# A nanobody against the sensor histidine kinase RcsC

The nanobody covered a largely helical surface of RcsC from Bacteroidota, where hydrophobic side chains lay among acidic and polar ones, bordered by loops. Every structure and binding effect described here came from computation, and none was measured in an experiment.

The target sequence, possibly a single domain of the protein: MRELLFTDFSSSSGGKIYNWAGKTILIAEDTDCSFLYLKTVLRNTAASILWASTGQEAINLVREHKEIDVILMDINMPGISGFEATVGIHSIRPSIPVIAQTAYVHDNEVELCYASGCIDYIPKPIDKNLLLEKLSVFLGAGVPKPQKEISG

The starting nanobody: QVQLQESGGGLVQPGGSLRLSCAASGLTDSIYAMGWFRQAPGKEREFVAMIVPSGGRADYADSVKGRFTISRDNGKNTVYLQMDSLKPEDTAVYYCAANEYDENGRPRLGIYASWGQGTQVTVSS

A model of the two together, with the target as the first chain:
């Protein structure tokens, strides 16, 4: 009977380490599963995470929390759209960068993201490394992971 | 700089219609998107609708979807807000606003930079 070796996934983490201690990310995402995925992607960054499950909740959290550094906004939430939410957020604090999460990358959807005030977008399904790269613009550059593997 | 002038406000009965206009002048080539906002007495200014130059793609506040329609004329210097099935809750001063390109061809971050002086819409029962 042949023994199977398990592949270590640590080398697939994109090759960078991010330290965002003292930074706060607001995630606007209407489903627990999607939010949990994003929280897991961000777990080793030391960033503080706030969660809004509706666009209106995202606006309310911006009003209550001056420490928010960046918002990851799902455009397609029930109730008010992520576009309306982004406009509302910027009426309160125009300087907060908002990155749209969008299922549609056609020119019209991207134009509407920018017209609402988003600084950038990320297509769904969200790629972990692309997300970290886009957030790093606002939260701090990553450093290369040590390339040398310590054996035994 | 861009200057915006609203017109078309007035008094209307519930269920009625109004059409607002916003004429843009000045450096209008810098305009990326135009929109309408409103402010009722004692309340914060809120988003109503916006329209982008390519294809006339628009977005609306949830409270006005299906009742209001934003459009642009062929000259791209005038934006309209057709308001149908008006309710007393729509009573407000309506402001036209413009978002402008930065030097990289993107909307300025988070800012509708140019605003009109507003036009009053009153829906009285």
């Amino acid at each position: 009977m042949r023994e199977l070796l398990f592949t270590d996934f640590s080398s697939s983490s994109g090759g960078k380490i991010y330290n965002w201690a003292g930074k706060t990310i607001l995630i606007a995402e209407d489903t627990d599963c999607s939010f949990l995925y994003l929280k897991t992607v961000l777990r080793n960054t030391a960033a503080s995470i706030l969660w809004a499950s509706t666009g209106q909740e995202a606006i309310n959290l911006v009003r209550e929390h001056k420490e928010i550094d960046v918002i990851l906004m799902d455009i397609n939430m029930p109730g008010i759209s992520g576009f309306e939410a982004t406009v509302g957020i910027h009426s309160i604090r125009p300087s907060i960068p908002v990155i749209a999460q969008t299922a549609y990358v056609h020119d019209n959807e991207v134009e509407l993201c920018y017209a609402s005030g988003c600084i950038d977008y990320i297509p769904k399904p969200i790629d972990k490394n692309l997300l970290l790269e886009k957030l790093s613009v606002f939260l701090g550059a990553g450093v290369p992971k040590p390339q040398k593997e310590i054996s035994g | 700089q861009v200057q915006l002038q609203e017109s078309g406000g007035g008094l209307v009965q519930p269920g009625g219609s109004l059409r607002l206009s916003c004429a843009a002048s000045g450096l209008t080539d810098s305009i990326y998107a135009m929109g309408w906002f409103r402010q009722a007495p004692g309340k914060e200014r809120e988003f109503v609708a916006m329209i982008v130059p390519s294809g006339g793609r628009a977005d609306y506040a949830d409270s006005v979807k299906g009742r209001f329609t934003i459009s642009r004329d062929n000259g791209k210097n005038t934006v309209y807000l057709q308001m149908d099935s008006l309710k007393p809750e729509d009573t407000a001063v309506y402001y036209c606003a413009a978002n402008e390109y930065d030097e990289n061809g993107r909307p300025r971050l988070g800012i509708y930079a140019s605003w009109g002086q507003g036009t009053q819409v009153t829906v009285s029962s």

Residues are numbered sequentially along each chain, without an antibody numbering scheme. At the start, the binder's framework covered target I80, E84 and V87. CDR2 lay over target F83, E111 and L112, CDR1 met E111, Y114 and A115, and CDR3 reached Y114, A115 and I119. Each mutant was made from the incumbent, the best design up to that point, and compared with it.

## 1. L109P and I111V

These CDR3 edits were together predicted to improve binding, and the mutant became the incumbent. Proline kept the leucine's contact with target I119, while valine gave up the isoleucine's faint touch on target P94. Nearby, binder G110 gained a backbone-to-backbone hydrogen bond with target G117. Proline restricts the backbone and may have settled the loop into that pairing, although neither edit was tested alone.

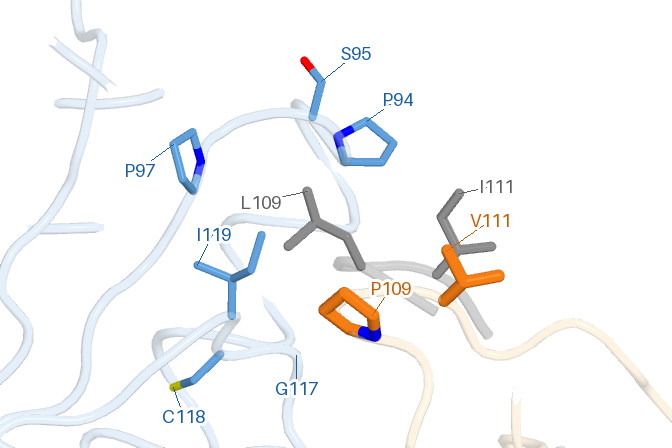
L109P and I111V near target P94, G117 and I119, with old side chains in gray, new ones in orange and target residues in blue. These views use one predicted model apiece and draw its polar contacts as dashes; the text follows the consensus of the predictions, so the two can differ.

## 2. G55N and R108I

With G55N in CDR2 and R108I in CDR3, the mutant ranked worse and was set aside. Asparagine rested against target N108, which glycine had only grazed, but binder S54 lost its hydrogen bond to target E111. Binder position 108 had no lasting contact with either side chain. The lost bond was a plausible cost, though the pairing left the responsible edit uncertain.

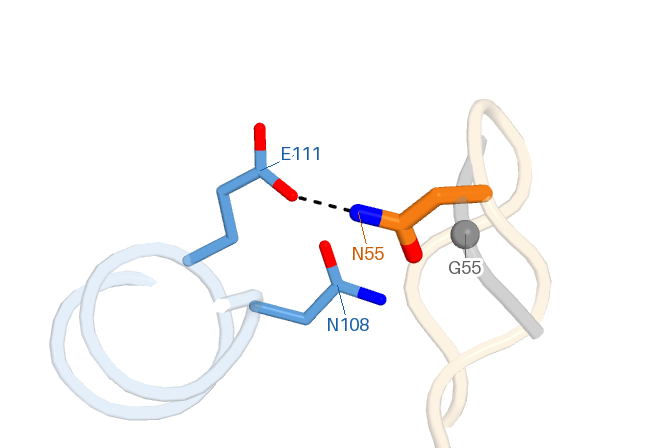
G55N beside target N108 and E111.

## 3. R57A

This CDR2 edit was predicted to bind far more tightly, giving a new incumbent. Arginine had formed a salt bridge with target E109 and lain against target N108 and L112. Alanine lost the bridge but kept the other contacts. An exposed salt bridge may repay little of the cost of immobilizing and partly desolvating a long side chain, and a methyl group apparently sufficed here.

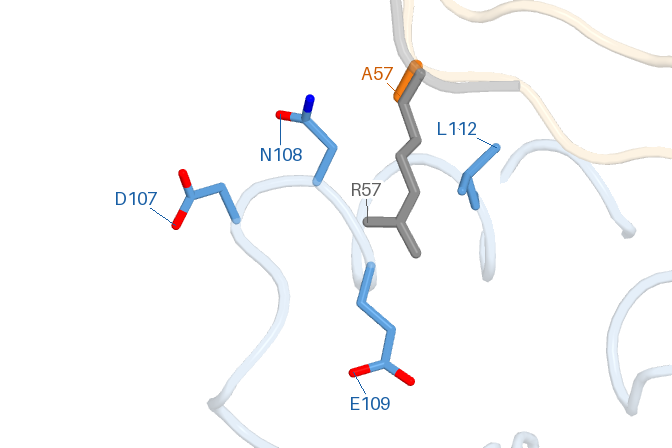
R57A with target N108, E109 and L112.

## 4. A57K

Lysine at the same position was computed to be unfavorable, so alanine stayed. The lysine retained contact with target N108 and L112 and reached E109, without forming a salt bridge. As with arginine, the extra length and charge seemed to cost more than they returned.

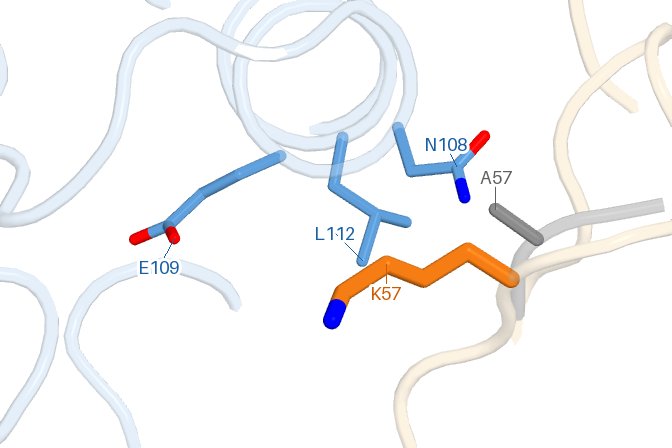
A57K facing target N108, E109 and L112.

## 5. Y32G and A57K

Combining Y32G in CDR1 with A57K gave a mutant expected to be a weaker binder, and it was dropped. Tyrosine had hydrogen-bonded to the backbone of target E111 and leaned on Y114 and A115, whereas glycine held nothing steadily. Lysine touched target N108 and L112, as alanine had.

CDR3 also changed its contacts. Binder R106 met target Y114, and binder P107 and V111 met target G117, but binder G110 lost its backbone bond. Since A57K had been unfavorable alone, the glycine's share was unclear.

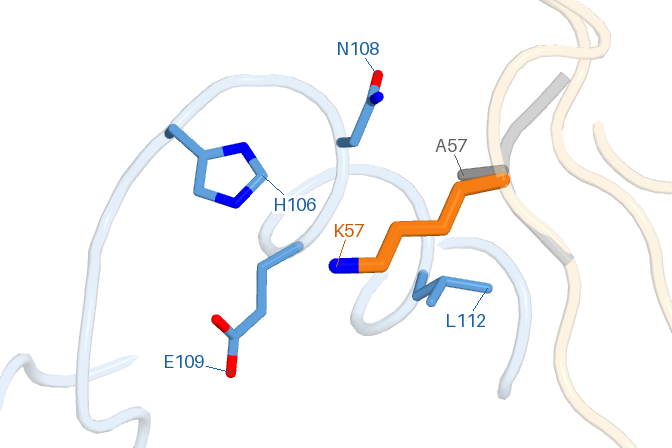
A57K among target H106, N108, E109 and L112.

## 6. P107W and G110W

Placing tryptophan at both CDR3 positions was predicted to impair binding severely, and the incumbent stood. Proline had sat against target Y114, and glycine had paired with the backbone of target G117. The mutant could not be placed reliably on the target, so its contacts could not be read. The bulky rings may simply not have fitted a loop lying so close to the surface.

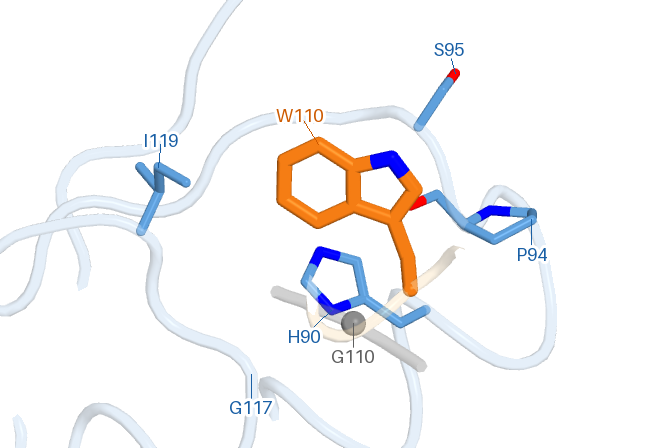
G110W near target H90, P94 and G117.

## 7. Y32W

On its own, Y32W ranked far worse and was rejected. Tryptophan still lay against target Y114 and A115, but it lost the tyrosine's hydrogen bond to the backbone of target E111. The bond between binder G110 and target G117 also disappeared. This suggested that an aromatic ring was not enough, and that tyrosine's shape and hydroxyl helped seat the binder.

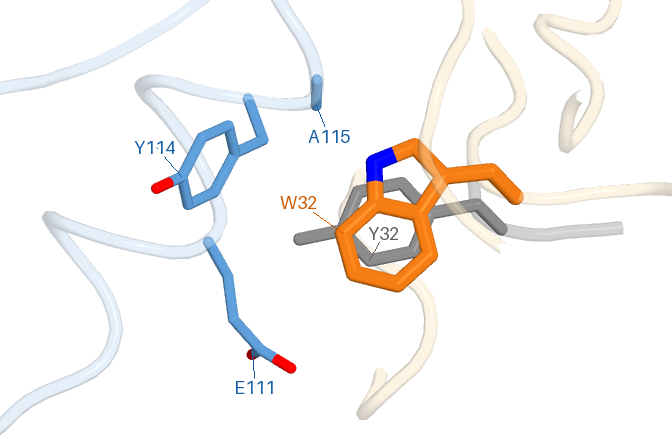
Y32W against target E111, Y114 and A115.

## 8. A33G

The CDR1 edit A33G was computed to be strongly unfavorable, and alanine was retained. Its methyl group had touched target A115, a contact glycine could not maintain. Binder N99 gained a hydrogen bond to the backbone of A115, but binder Y32 lost its bond to target E111. Removing the methyl probably left a gap and loosened the loop that positioned the tyrosine.

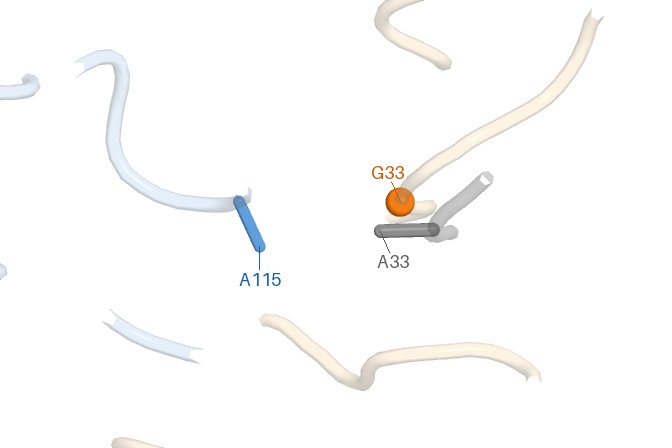
A33G opposite target A115.

## 9. Y32R and G110W

This pair was expected to make a much weaker binder and was not carried forward. Arginine kept only the tyrosine's contact with target Y114, losing A115 and the backbone bond to E111. Tryptophan spread across target H90, P94 and G117, but without the glycine's backbone pairing. The added surface apparently did not compensate for the lost bonds, though the blame could not be divided.

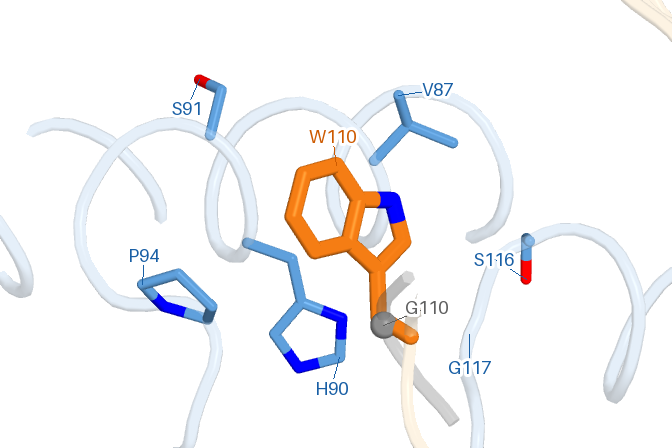
G110W by target H90, P94 and G117.

## 10. V52L and G110K

With V52L in CDR2 and G110K in CDR3, the mutant ranked far worse, leaving the incumbent in place. Valine had rested on target E111, and glycine had bonded to the backbone of target G117. No trustworthy binding arrangement emerged for the mutant. Either larger side chain might have crowded the interface, but there were no contacts to settle the question.

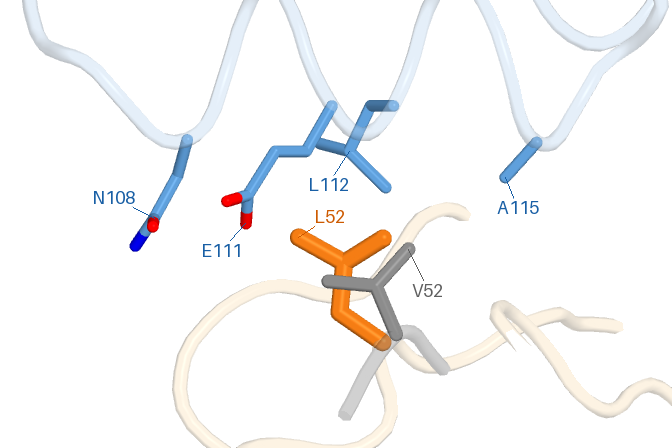
V52L near target N108, E111, L112 and A115.

## 11. A57T

The threonine mutant was predicted to bind more weakly and was discarded. It preserved the alanine's contacts with target N108 and L112 and even added a hydrogen bond to N108, so the contacts did not explain the decline. Together with arginine and lysine, it suggested that this position preferred a minimal side chain.

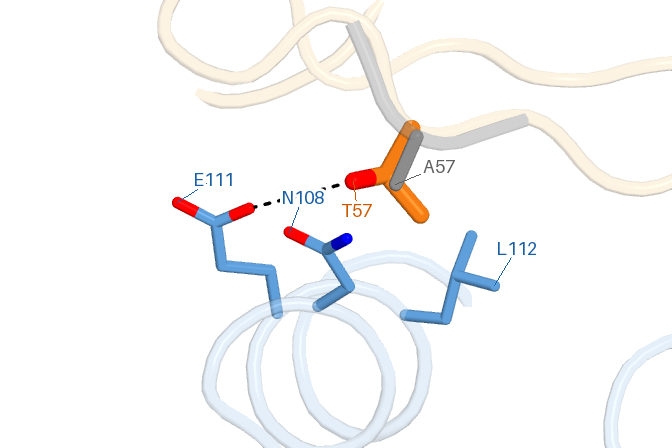
A57T alongside target N108, E111 and L112.

## 12. S54Y

This CDR2 edit was predicted to impair binding greatly, so serine remained. Serine had hydrogen-bonded to target E111, while tyrosine only brushed N108 and E111. Both side chains carry a hydroxyl, but tyrosine holds it much farther from the backbone, probably too far out to serve the same partner.

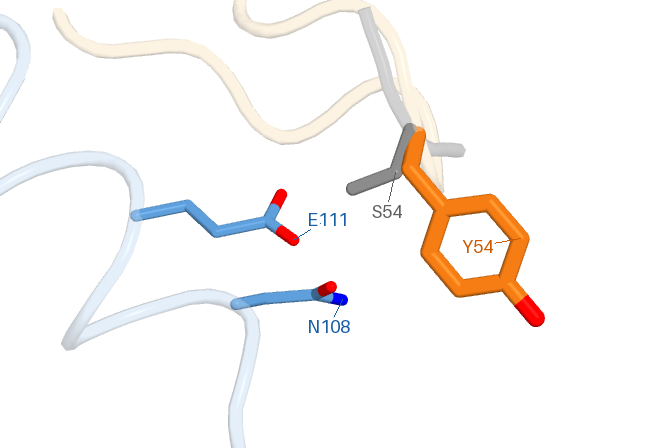
S54Y beside target N108 and E111.

## 13. Y32W and N99T

Pairing Y32W with N99T in CDR3 ranked worse, and neither edit was kept. Tryptophan touched target E111, Y114 and A115, again without the tyrosine's hydrogen bond. Threonine lost the asparagine's glancing contacts with target Y114 and A115. Binder P109 reached target G117, but binder P107 left target Y114 and binder G110 lost its backbone bond. The decline was milder than with Y32W alone, for no reason evident in the contacts.

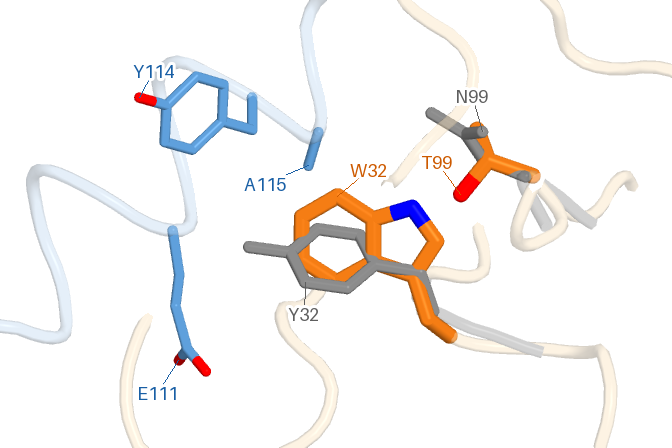
Y32W and N99T around target E111, Y114 and A115.

## 14. G55S

Serine at this CDR2 position was computed to be favorable, and the mutant took over as incumbent. Glycine had made no lasting contact, whereas serine hydrogen-bonded to target E111. A short hydroxyl side chain is a good donor for a nearby glutamate, which probably explained the gain. The asparagine tried here earlier, alongside R108I, had met target N108 instead.

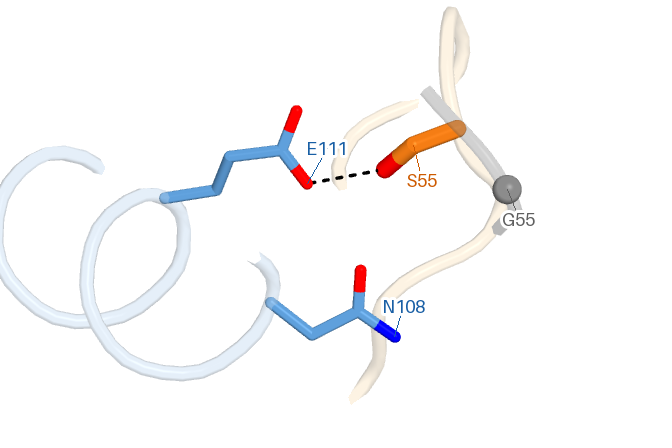
G55S with target N108 and E111.

## 15. A33M

The A33M mutant was expected to be a far weaker binder and was set aside. Methionine touched target A115 just as alanine had, but binder Y32 lost its hydrogen bond to the backbone of target E111, and binder Y112 lost its bond to the backbone of A115. The longer chain may have pushed the surfaces apart. With glycine also unfavorable, the space appeared to suit a single methyl group.

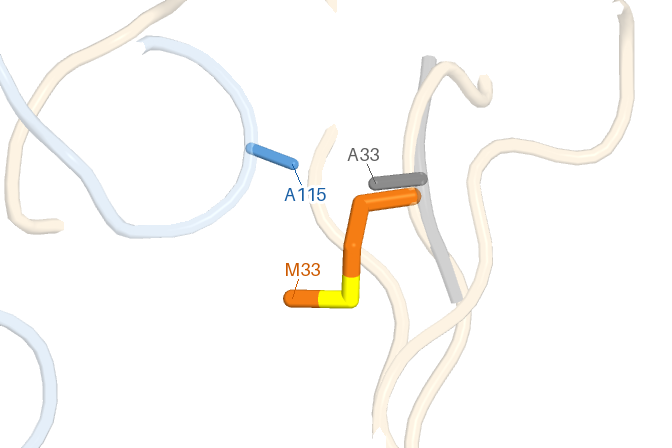
A33M opposite target A115.

## 16. N99K and Y112F

These CDR3 edits gave a mutant predicted to bind more tightly, and it became the incumbent. Lysine settled against target A115, where asparagine had only skimmed Y114 and A115. Phenylalanine, lacking the tyrosine's hydroxyl, lost the hydrogen bond to the backbone of A115 and made only slight contact there.

Elsewhere, binder V111 came to rest on target H90 and P94, and binder D62 lost contact with target G79. Better CDR3 packing may have outweighed the lost bond, but neither edit could be credited separately.

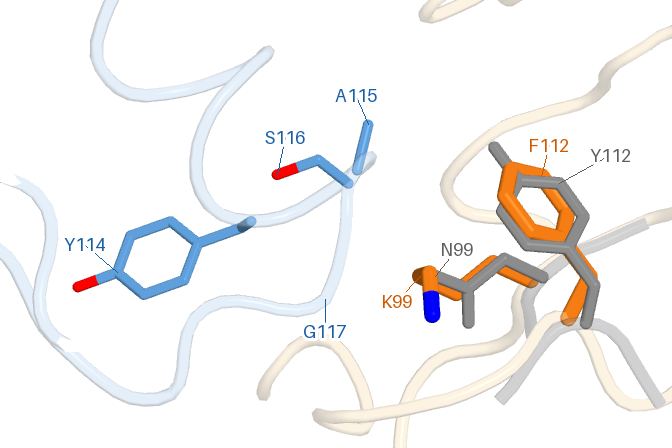
N99K and Y112F near target Y114, A115, S116 and G117.

## 17. A57Q and G110T

Together, A57Q and G110T were computed to be highly unfavorable, and the incumbent was unchanged. Glutamine kept the alanine's contacts with target N108 and L112. Threonine touched target H90 and hydrogen-bonded to the backbone of P94, replacing the glycine's pairing with target G117.

Binder D62 regained target G79, and binder K99 bonded to the backbone of target A115. However, binder Y32 lost its bond to target E111, and binder M50 and D59 both left target L112. The binder seemed to have shifted on the helix, and either edit could have been responsible.

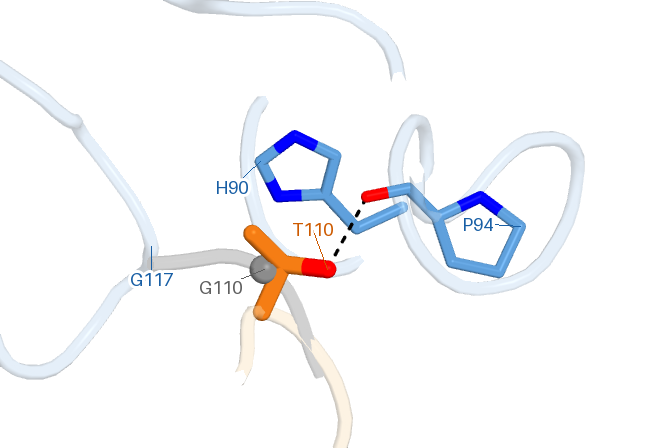
G110T among target H90, P94 and G117.

## What the predictions favor against RcsC

The best design overall was mutant 16, carrying G55S, R57A, N99K, L109P, I111V and Y112F. It ranked far better than the start, and its interface was predicted with confidence.

Its sequence: QVQLQESGGGLVQPGGSLRLSCAASGLTDSIYAMGWFRQAPGKEREFVAMIVPSSGAADYADSVKGRFTISRDNGKNTVYLQMDSLKPEDTAVYYCAAKEYDENGRPRPGVFASWGQGTQVTVSS

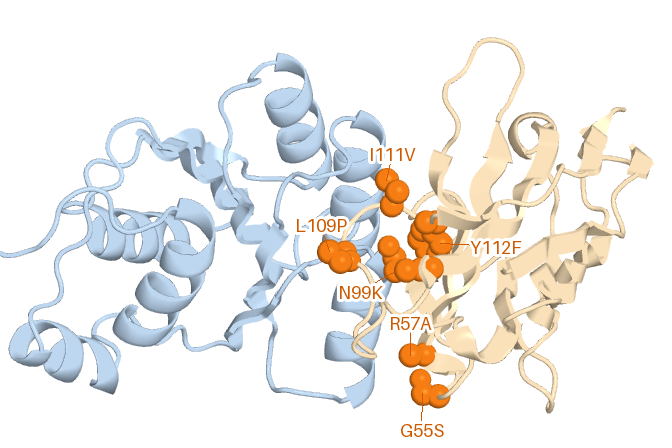
The final complex, with the target in pale blue, the binder in pale orange and the side chains that differ from the start as orange spheres.

Part of the interface was never edited, so its preferences remained untested. Binder F37 and F47 covered target V87, and binder M50 lay across target F83, L112, A115 and S116. Around them, binder E44 formed a salt bridge with target R63, and binder D59 and D62 hydrogen-bonded to target S81 and E84, respectively.

Along the target helix from N108 to A115, the predictions favored a close, precise fit. They preferred tyrosine at binder position 32, bonded to the backbone of target E111, and alanine at binder positions 33 and 57, facing target A115 and L112. Serine suited binder positions 54 and 55 beside target E111, with S55 supplying the hydrogen bond in the final model.

In CDR3, the favored arrangement had K99 against target A115, prolines against target Y114 and I119, and V111 against target H90 and P94. Binder G110 paired with the backbone of target G117, and every mutant replacing that glycine ranked far worse, although each also carried another edit.

The predictions argued against adding bulk at binder positions 33, 54 and 57, against shrinking A33, and against losing the Y32 hydrogen bond. An extra salt bridge or hydrogen bond was no guarantee of tighter predicted binding, and at binder position 57, alanine ranked above the side chains that made either.